Engineer: The target is alanyl-tRNA synthetase from Granulicella aggregans, possibly just one domain of it, and the binder is an antibody Fv.

Target sequence: MTDTRLTFTSQVTDIRLESRSGLAARWQIALEHTLFTSASSTGTLLAIAPSGARLEVPVLGVVEEDGTVWHIVDKPLTDGTEVTGTLAEFLA

Starting design: VH: EVQLVESGGGLVQPGGSLRLSCAASGFTLSDYVIHWVRQAPGKGLEWVASILSSTGRTSYADSVKGRFTISADTSKNTAYLQMNSLRAEDTAVYYCARLRVVTFNSPGSADRDYWGQGTLVTVSS VL: DIQMTQSPSSLSASVGDRVTITCRASQSDEYLVVAWYQQKPGKAPKLLIYSDSNLQSGVPSRFSGSRSGTDFTLTISSLQPEDFATYYCQQVSLNSLPTFGQGTKVELK

Predicted complex (target, then binder):
Amino acid sequence: MTDTRLTFTSQVTDIRLESRSGLAARWQIALEHTLFTSASSTGTLLAIAPSGARLEVPVLGVVEEDGTVWHIVDKPLTDGTEVTGTLAEFLA
Amino acid sequence: EVQLVESGGGLVQPGGSLRLSCAASGFTLSDYVIHWVRQAPGKGLEWVASILSSTGRTSYADSVKGRFTISADTSKNTAYLQMNSLRAEDTAVYYCARLRVVTFNSPGSADRDYWGQGTLVTVSS
Amino acid sequence: DIQMTQSPSSLSASVGDRVTITCRASQSDEYLVVAWYQQKPGKAPKLLIYSDSNLQSGVPSRFSGSRSGTDFTLTISSLQPEDFATYYCQQVSLNSLPTFGQGTKVELK
């Protein structure tokens, strides 16, 4: 299995709460642009702060609504957060 | 070999301007957040500004916001600090740095901090 | 922004002493850690400890870091002559600008 995964840079444009179960929560985030699709719906988002600190957030799936791709995550990322997306490798 | 080399310090009158340069070698500057940190004579370290040039994101300490502009020229692998409306309290040694990357919620990679030698800016009548 | 209050501002110690330096963050954050730096006169700072308690490569094992809530501690278990320097904490977080403590000067007595 090769690591030819696609990467892209973007910015968070919106966030909404999907669900809360006990201490766990799921959010959906929208990005300025994205390479995630229903067919390639898992991977990671890497958030980079002004300090240089980074948070890696798994993308657990996507929801496409009215031309917007919502990324399902288990950590909130606020509007304006810069991210680097990496798609999980899927061979056709 | 990773190196950072500052230049452009000197004596300037209050209200004047100065541009500092941070020439990077041994790594691609746009892959990292580059910081400016200053130290007034006999005083502690003060974080001043940072840039991630791949996205153009910049951040500033409140003490310099509106007066200083951090930028980068990726073709020269160099970051800059444009300092305007200089005041006596801006007198300091200015370091540029690539600080150790902290990664939350995933394994980090081996890394370390890299600092330039510093360049002195003196703001005096 | 998160303020880092470092204490003491200076101390005098003898070779072989155990030295403890403390920083306190003004508020807690899920994604906040502290780095510790050493600086000798005329030199750039040098990283000793990252992410609260991890020893940077090449730093002697007599240096250690710890955390309790918003209190962060640098310890030198047995002070050596080369350890006379000024020490700084720095908070590193996802949600605030990276601020330094005021520094602690460790002097030979």

Where is the site?

Analyst: Numbering sequentially along each chain, it covers two target strands, A47 to A49 and G52 to E56, their connecting P50–S51 turn, and the nearby K75 to T78, T81 and E82. Every structure and outcome here is computed, with no lab measurement behind it.

Engineer: What comes of heavy-chain V to W at position 102 with light-chain S to K at position 93?

Analyst: The mutant is predicted to be neutral. W102 keeps valine's backbone hydrogen bond with target R54, which needs no particular side chain, and adds contact with A53. K93 loses serine's bond to target S51. The starting design remains the current lead.

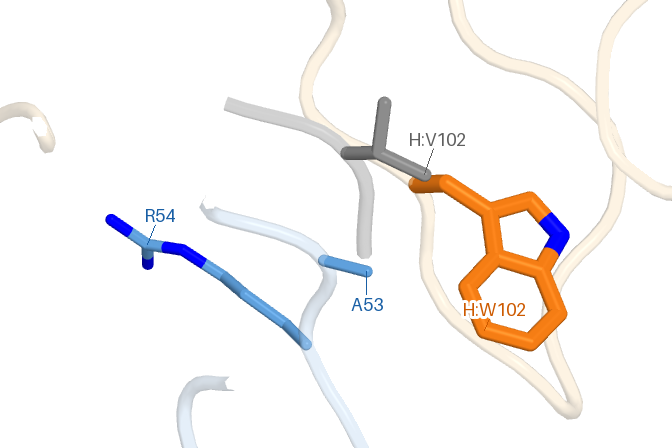
Heavy-chain V to W at position 102 beside target A53 and R54, with the old side chain gray, the new one orange and target residues blue. Throughout, dashed lines are the polar contacts of just the one model drawn; only those that persist from model to model count as bonds in the text.

Engineer: And light-chain L to V at position 94 with P to N at position 98?

Analyst: Harmless in silico, but not adopted. Leucine lies against target A53, R54 and L55, whereas the shorter valine only grazes that strand. N98 adds a hydrogen bond to the target S51 backbone, perhaps compensating.

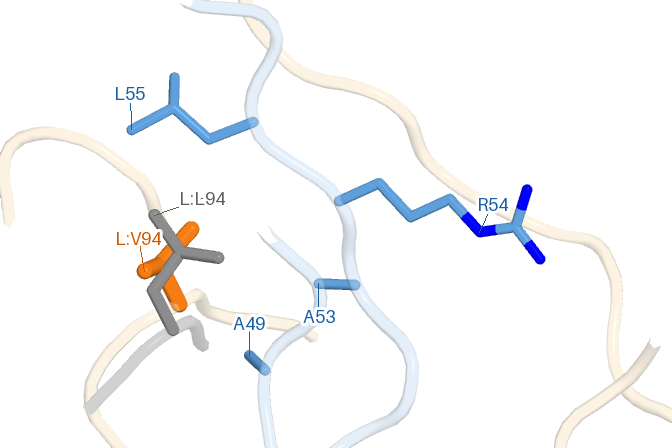
Light-chain L to V at position 94, with target A49, A53, R54 and L55.

Engineer: What about heavy-chain S to I at position 59?

Analyst: No change is predicted. Isoleucine extends serine's contact with target P50 to S51, but heavy-chain S50 loses its hydrogen bond to the P50 backbone, so the effects may cancel.

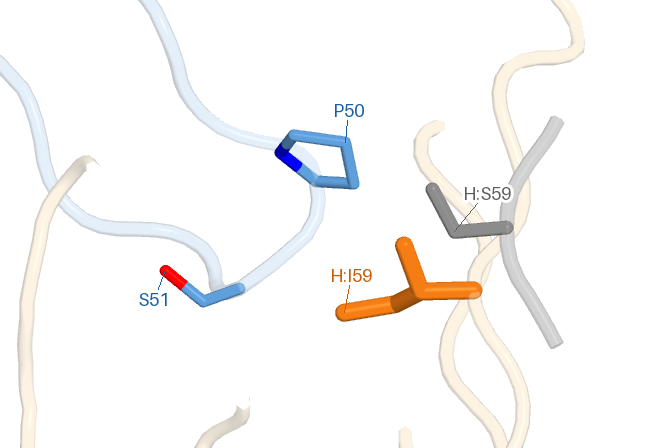
Heavy-chain S to I at position 59, with target P50 and S51.

Engineer: Heavy-chain N to S at position 105 with light-chain L to K at position 94?

Analyst: That is a large predicted loss. In the current lead, N105 touches target L55 and bonds to the E56 backbone, while L94 covers A53 to L55. The mutant cannot be placed reliably, so a shortened polar side chain and a charge on a nonpolar patch are only suspects.

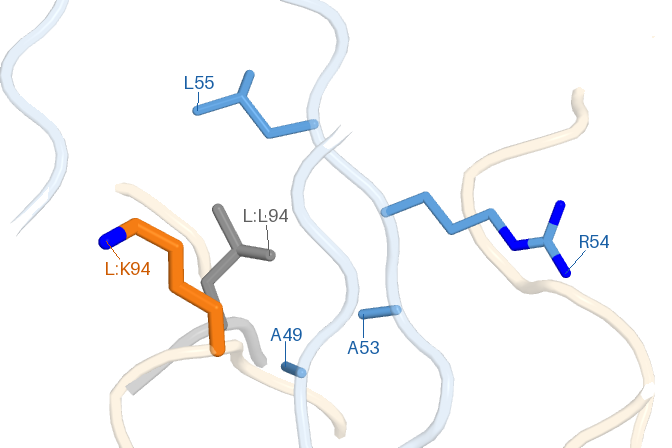
Light-chain L to K at position 94, overlaid on the earlier design's pose, with target A49, A53, R54 and L55.

Engineer: How about heavy-chain V to T at position 101 with light-chain S to N at position 96?

Analyst: The pair is predicted to be neutral. Threonine, shaped much like valine, still rests against target R54. N96 merely brushes target S51, where serine has no lasting contact.

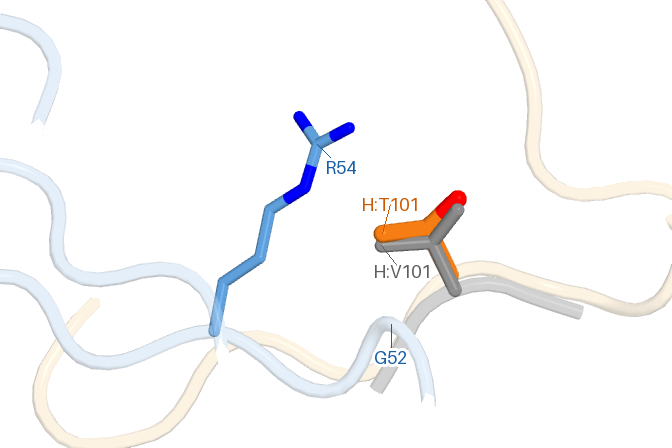
Heavy-chain V to T at position 101, with target G52 and R54.

Engineer: What does heavy-chain R to G at position 57 do?

Analyst: It is predicted to be harmless. Arginine bonds to the target I48 backbone and touches P50 and E82. Glycine gives all that up, suggesting these contacts contribute little.

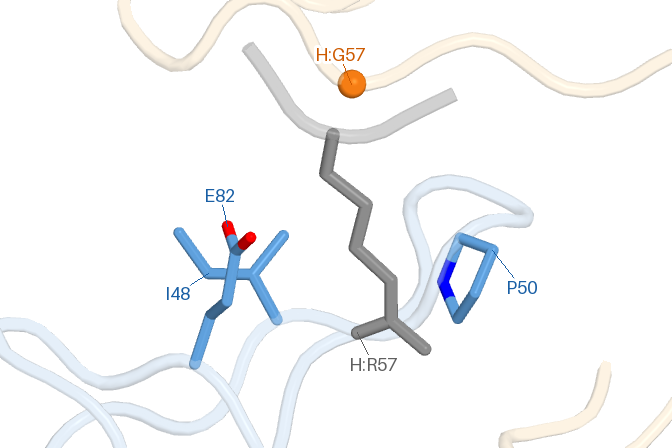
Heavy-chain R to G at position 57, with target I48, P50 and E82.

Engineer: And heavy-chain L to P at position 52?

Analyst: Affinity is expected to stay about level. Proline abandons leucine's contact with target I48, which therefore seems dispensable. The starting design is still the current lead.

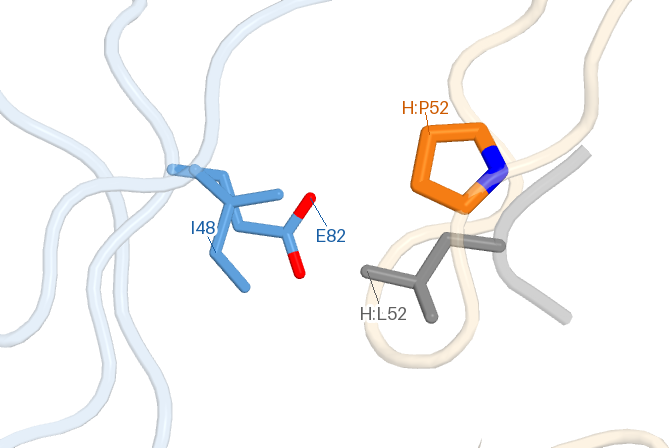
Heavy-chain L to P at position 52, with target I48 and E82.

Engineer: Heavy-chain V to T at position 101 again, now with light-chain L to I at position 97?

Analyst: The prediction is neutral. T101 keeps the contact with target R54, while I97 loses leucine's hold on P50. The hydrogen bond to the P50 backbone passes from heavy-chain S50 to S59, hinting at some flexibility around the turn.

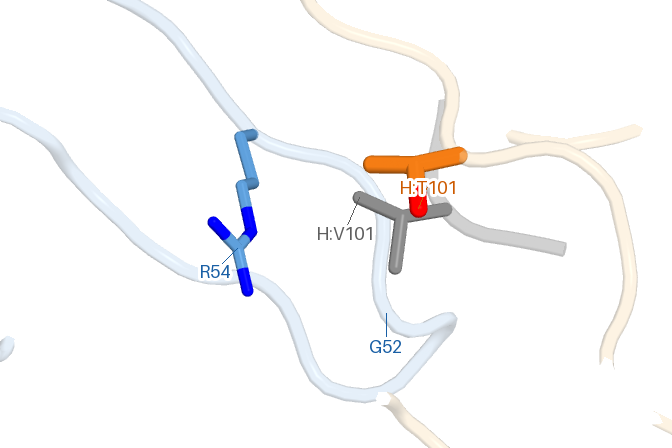
Heavy-chain V to T at position 101, with target G52 and R54.

Engineer: What about heavy-chain V to H at position 33 with H to Q at position 35?

Analyst: This mutant outperforms in silico and becomes the current lead. Where valine meets only target G52, H33 also reaches S51. Q35 replaces simple contact with a hydrogen bond to the S51 backbone, although light-chain S93 loses its own bond to S51. A flexible amide plausibly suits the turn's exposed backbone, but neither substitution is tested alone.

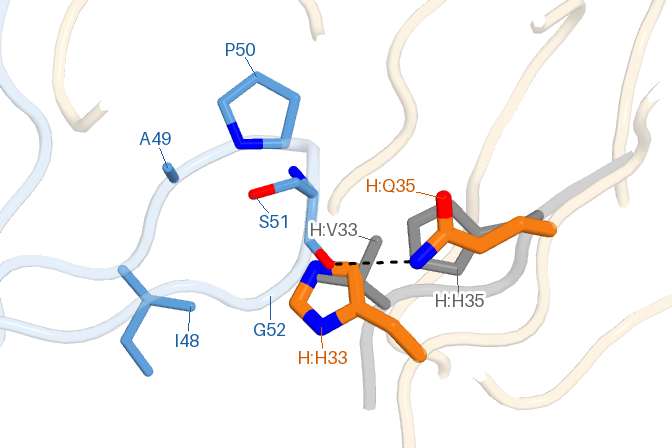
Heavy-chain V to H at position 33 and H to Q at position 35, with target I48 to G52.

Engineer: Heavy-chain R to K at position 57 with light-chain Y to L at position 31?

Analyst: They are predicted to be harmless, and are not kept. In the current lead, R57 forms a salt bridge with target E82, which lysine preserves. L31, like tyrosine, offers target L55 a hydrophobic surface.

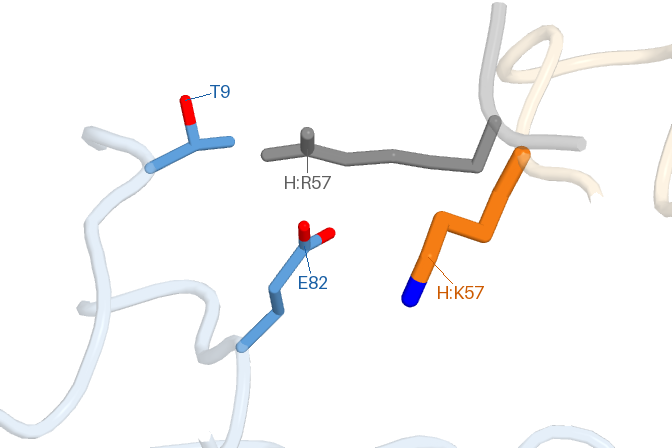
Heavy-chain R to K at position 57, with target T9 and E82.

Engineer: And heavy-chain T to S at position 103 with light-chain E to I at position 30?

Analyst: A predicted gain, and both carry forward. S103, like threonine, only skims target R54, and I30 touches P76 less than glutamate does. The benefit may be indirect: light-chain Y31 gains a hydrogen bond to the target P76 backbone, and light-chain L94 regains contact with R54. The credit cannot be divided.

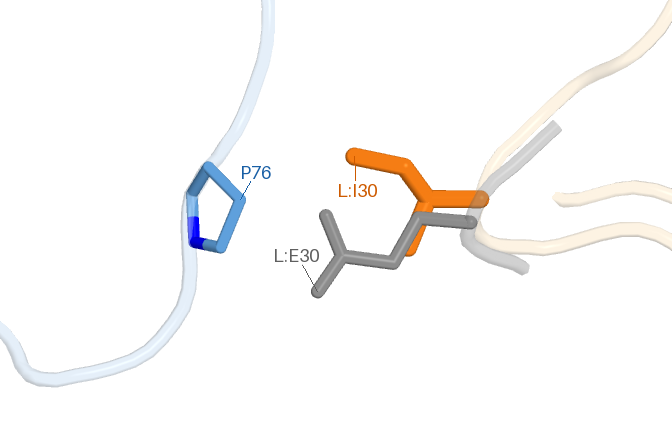
Light-chain E to I at position 30, with target P76.

Engineer: How does heavy-chain Q to Y at position 35 with light-chain L to M at position 94 fare?

Analyst: It underperforms in silico. Y35 retains the bond to target S51, and M94 adds A49 and A53 to leucine's contacts. Heavy-chain F104 does slip off target L55, but the contacts don't clearly explain the result.

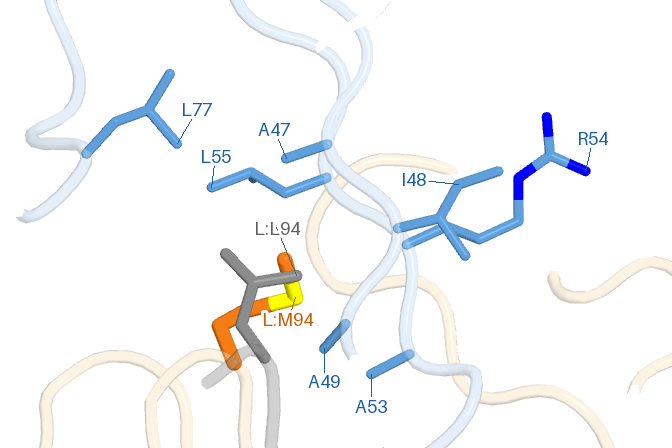
Light-chain L to M at position 94, with target A47 to A49, A53 to L55 and L77.

Engineer: Light-chain Y to R at position 31?

Analyst: That is expected to reduce affinity sharply. Tyrosine lies against target L55 and bonds to the P76 backbone, whereas arginine hardly reaches L55 or K75. Since leucine is tolerated in an earlier lead, the likely problem is lost hydrophobic contact, perhaps with repulsion from K75.

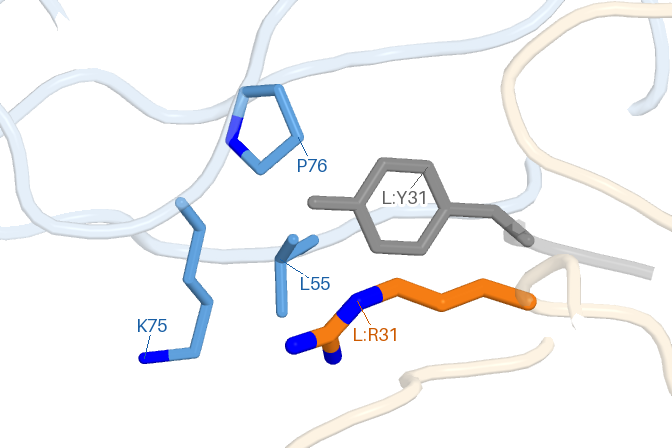
Light-chain Y to R at position 31, with target L55, K75 and P76.

Engineer: What about heavy-chain S to L at position 103?

Analyst: It is predicted to be deleterious. Serine skims target R54, but leucine settles against A53, and heavy-chain V102 loses its backbone hydrogen bond with R54. The hydrophobic side chain seems to pull the loop out of its strand pairing.

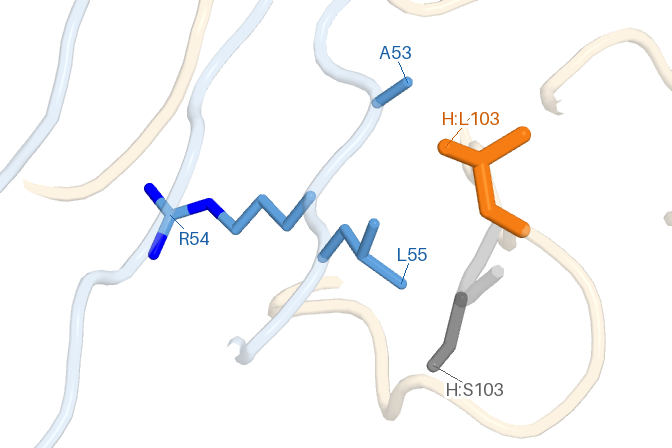
Heavy-chain S to L at position 103, with target A53, R54 and L55.

Engineer: Heavy-chain H to E at position 33 with light-chain L to W at position 94?

Analyst: The mutant is predicted to be very harmful. E33 largely loses histidine's contact with target G52, while W94 leaves R54 and spreads toward A49, L77 and T81. Heavy-chain Q35 and S50 both lose their bonds to the target's turn. Either the charge or the bulk could be responsible.

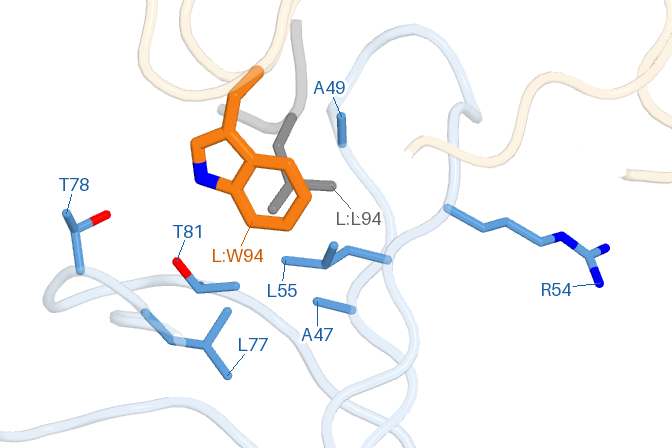
Light-chain L to W at position 94, with target A47, A49, R54, L55, L77, T78 and T81.

Engineer: And heavy-chain S to D at position 103?

Analyst: It is expected to enhance affinity, and becomes the current lead. Aspartate rests against target R54, which serine only skims, and heavy-chain F104 regains contact with A53. A negative charge beside arginine plausibly helps, though no salt bridge is modelled.

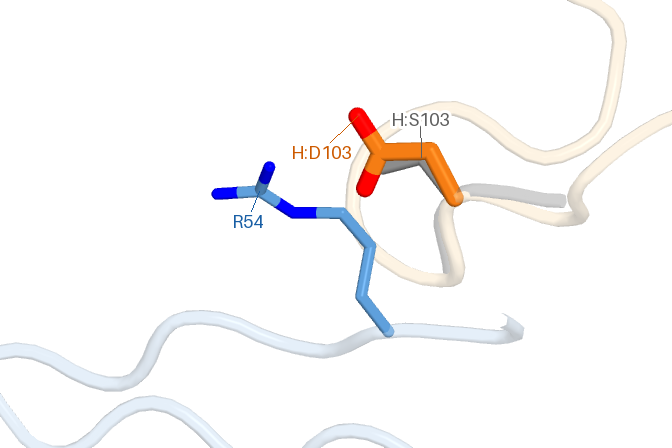
Heavy-chain S to D at position 103, with target R54.

Engineer: Which design is best overall?

Analyst: That last mutant, which far outperforms the start in silico and has a confidently predicted interface. It carries heavy-chain H33, Q35 and D103, plus light-chain I30.

Final design: VH: EVQLVESGGGLVQPGGSLRLSCAASGFTLSDYHIQWVRQAPGKGLEWVASILSSTGRTSYADSVKGRFTISADTSKNTAYLQMNSLRAEDTAVYYCARLRVVDFNSPGSADRDYWGQGTLVTVSS VL: DIQMTQSPSSLSASVGDRVTITCRASQSDIYLVVAWYQQKPGKAPKLLIYSDSNLQSGVPSRFSGSRSGTDFTLTISSLQPEDFATYYCQQVSLNSLPTFGQGTKVELK

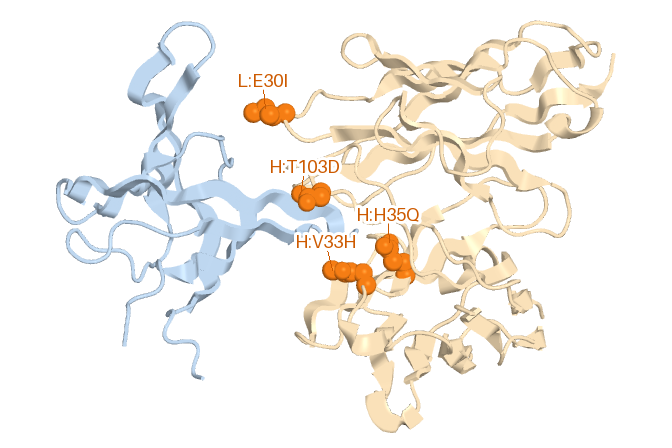
The whole final complex, with the target pale blue, the binder pale orange and side chains that differ from the start as orange spheres.

Engineer: So what does this target want from a binder?

Analyst: The predictions favor backbone pairing of heavy-chain V102 and F104 with target R54, with a small acidic residue at 103 and N105 bonding to the E56 backbone. At the target's turn, they favor heavy-chain H33 over G52 alongside hydrogen-bonding side chains at 35 and 50. Around target L55, they favor heavy-chain F104, a moderate aliphatic residue at light-chain 94 and a hydrophobic one at light-chain 31, where tyrosine can also bond to P76. Heavy-chain 52, 57 and 59 look tolerant.

They disfavor arginine at light-chain 31 and leucine at heavy-chain 103. Lysine, methionine or tryptophan at light-chain 94 also look risky, as do heavy-chain E33, Y35 and S105, though each is seen only alongside another substitution.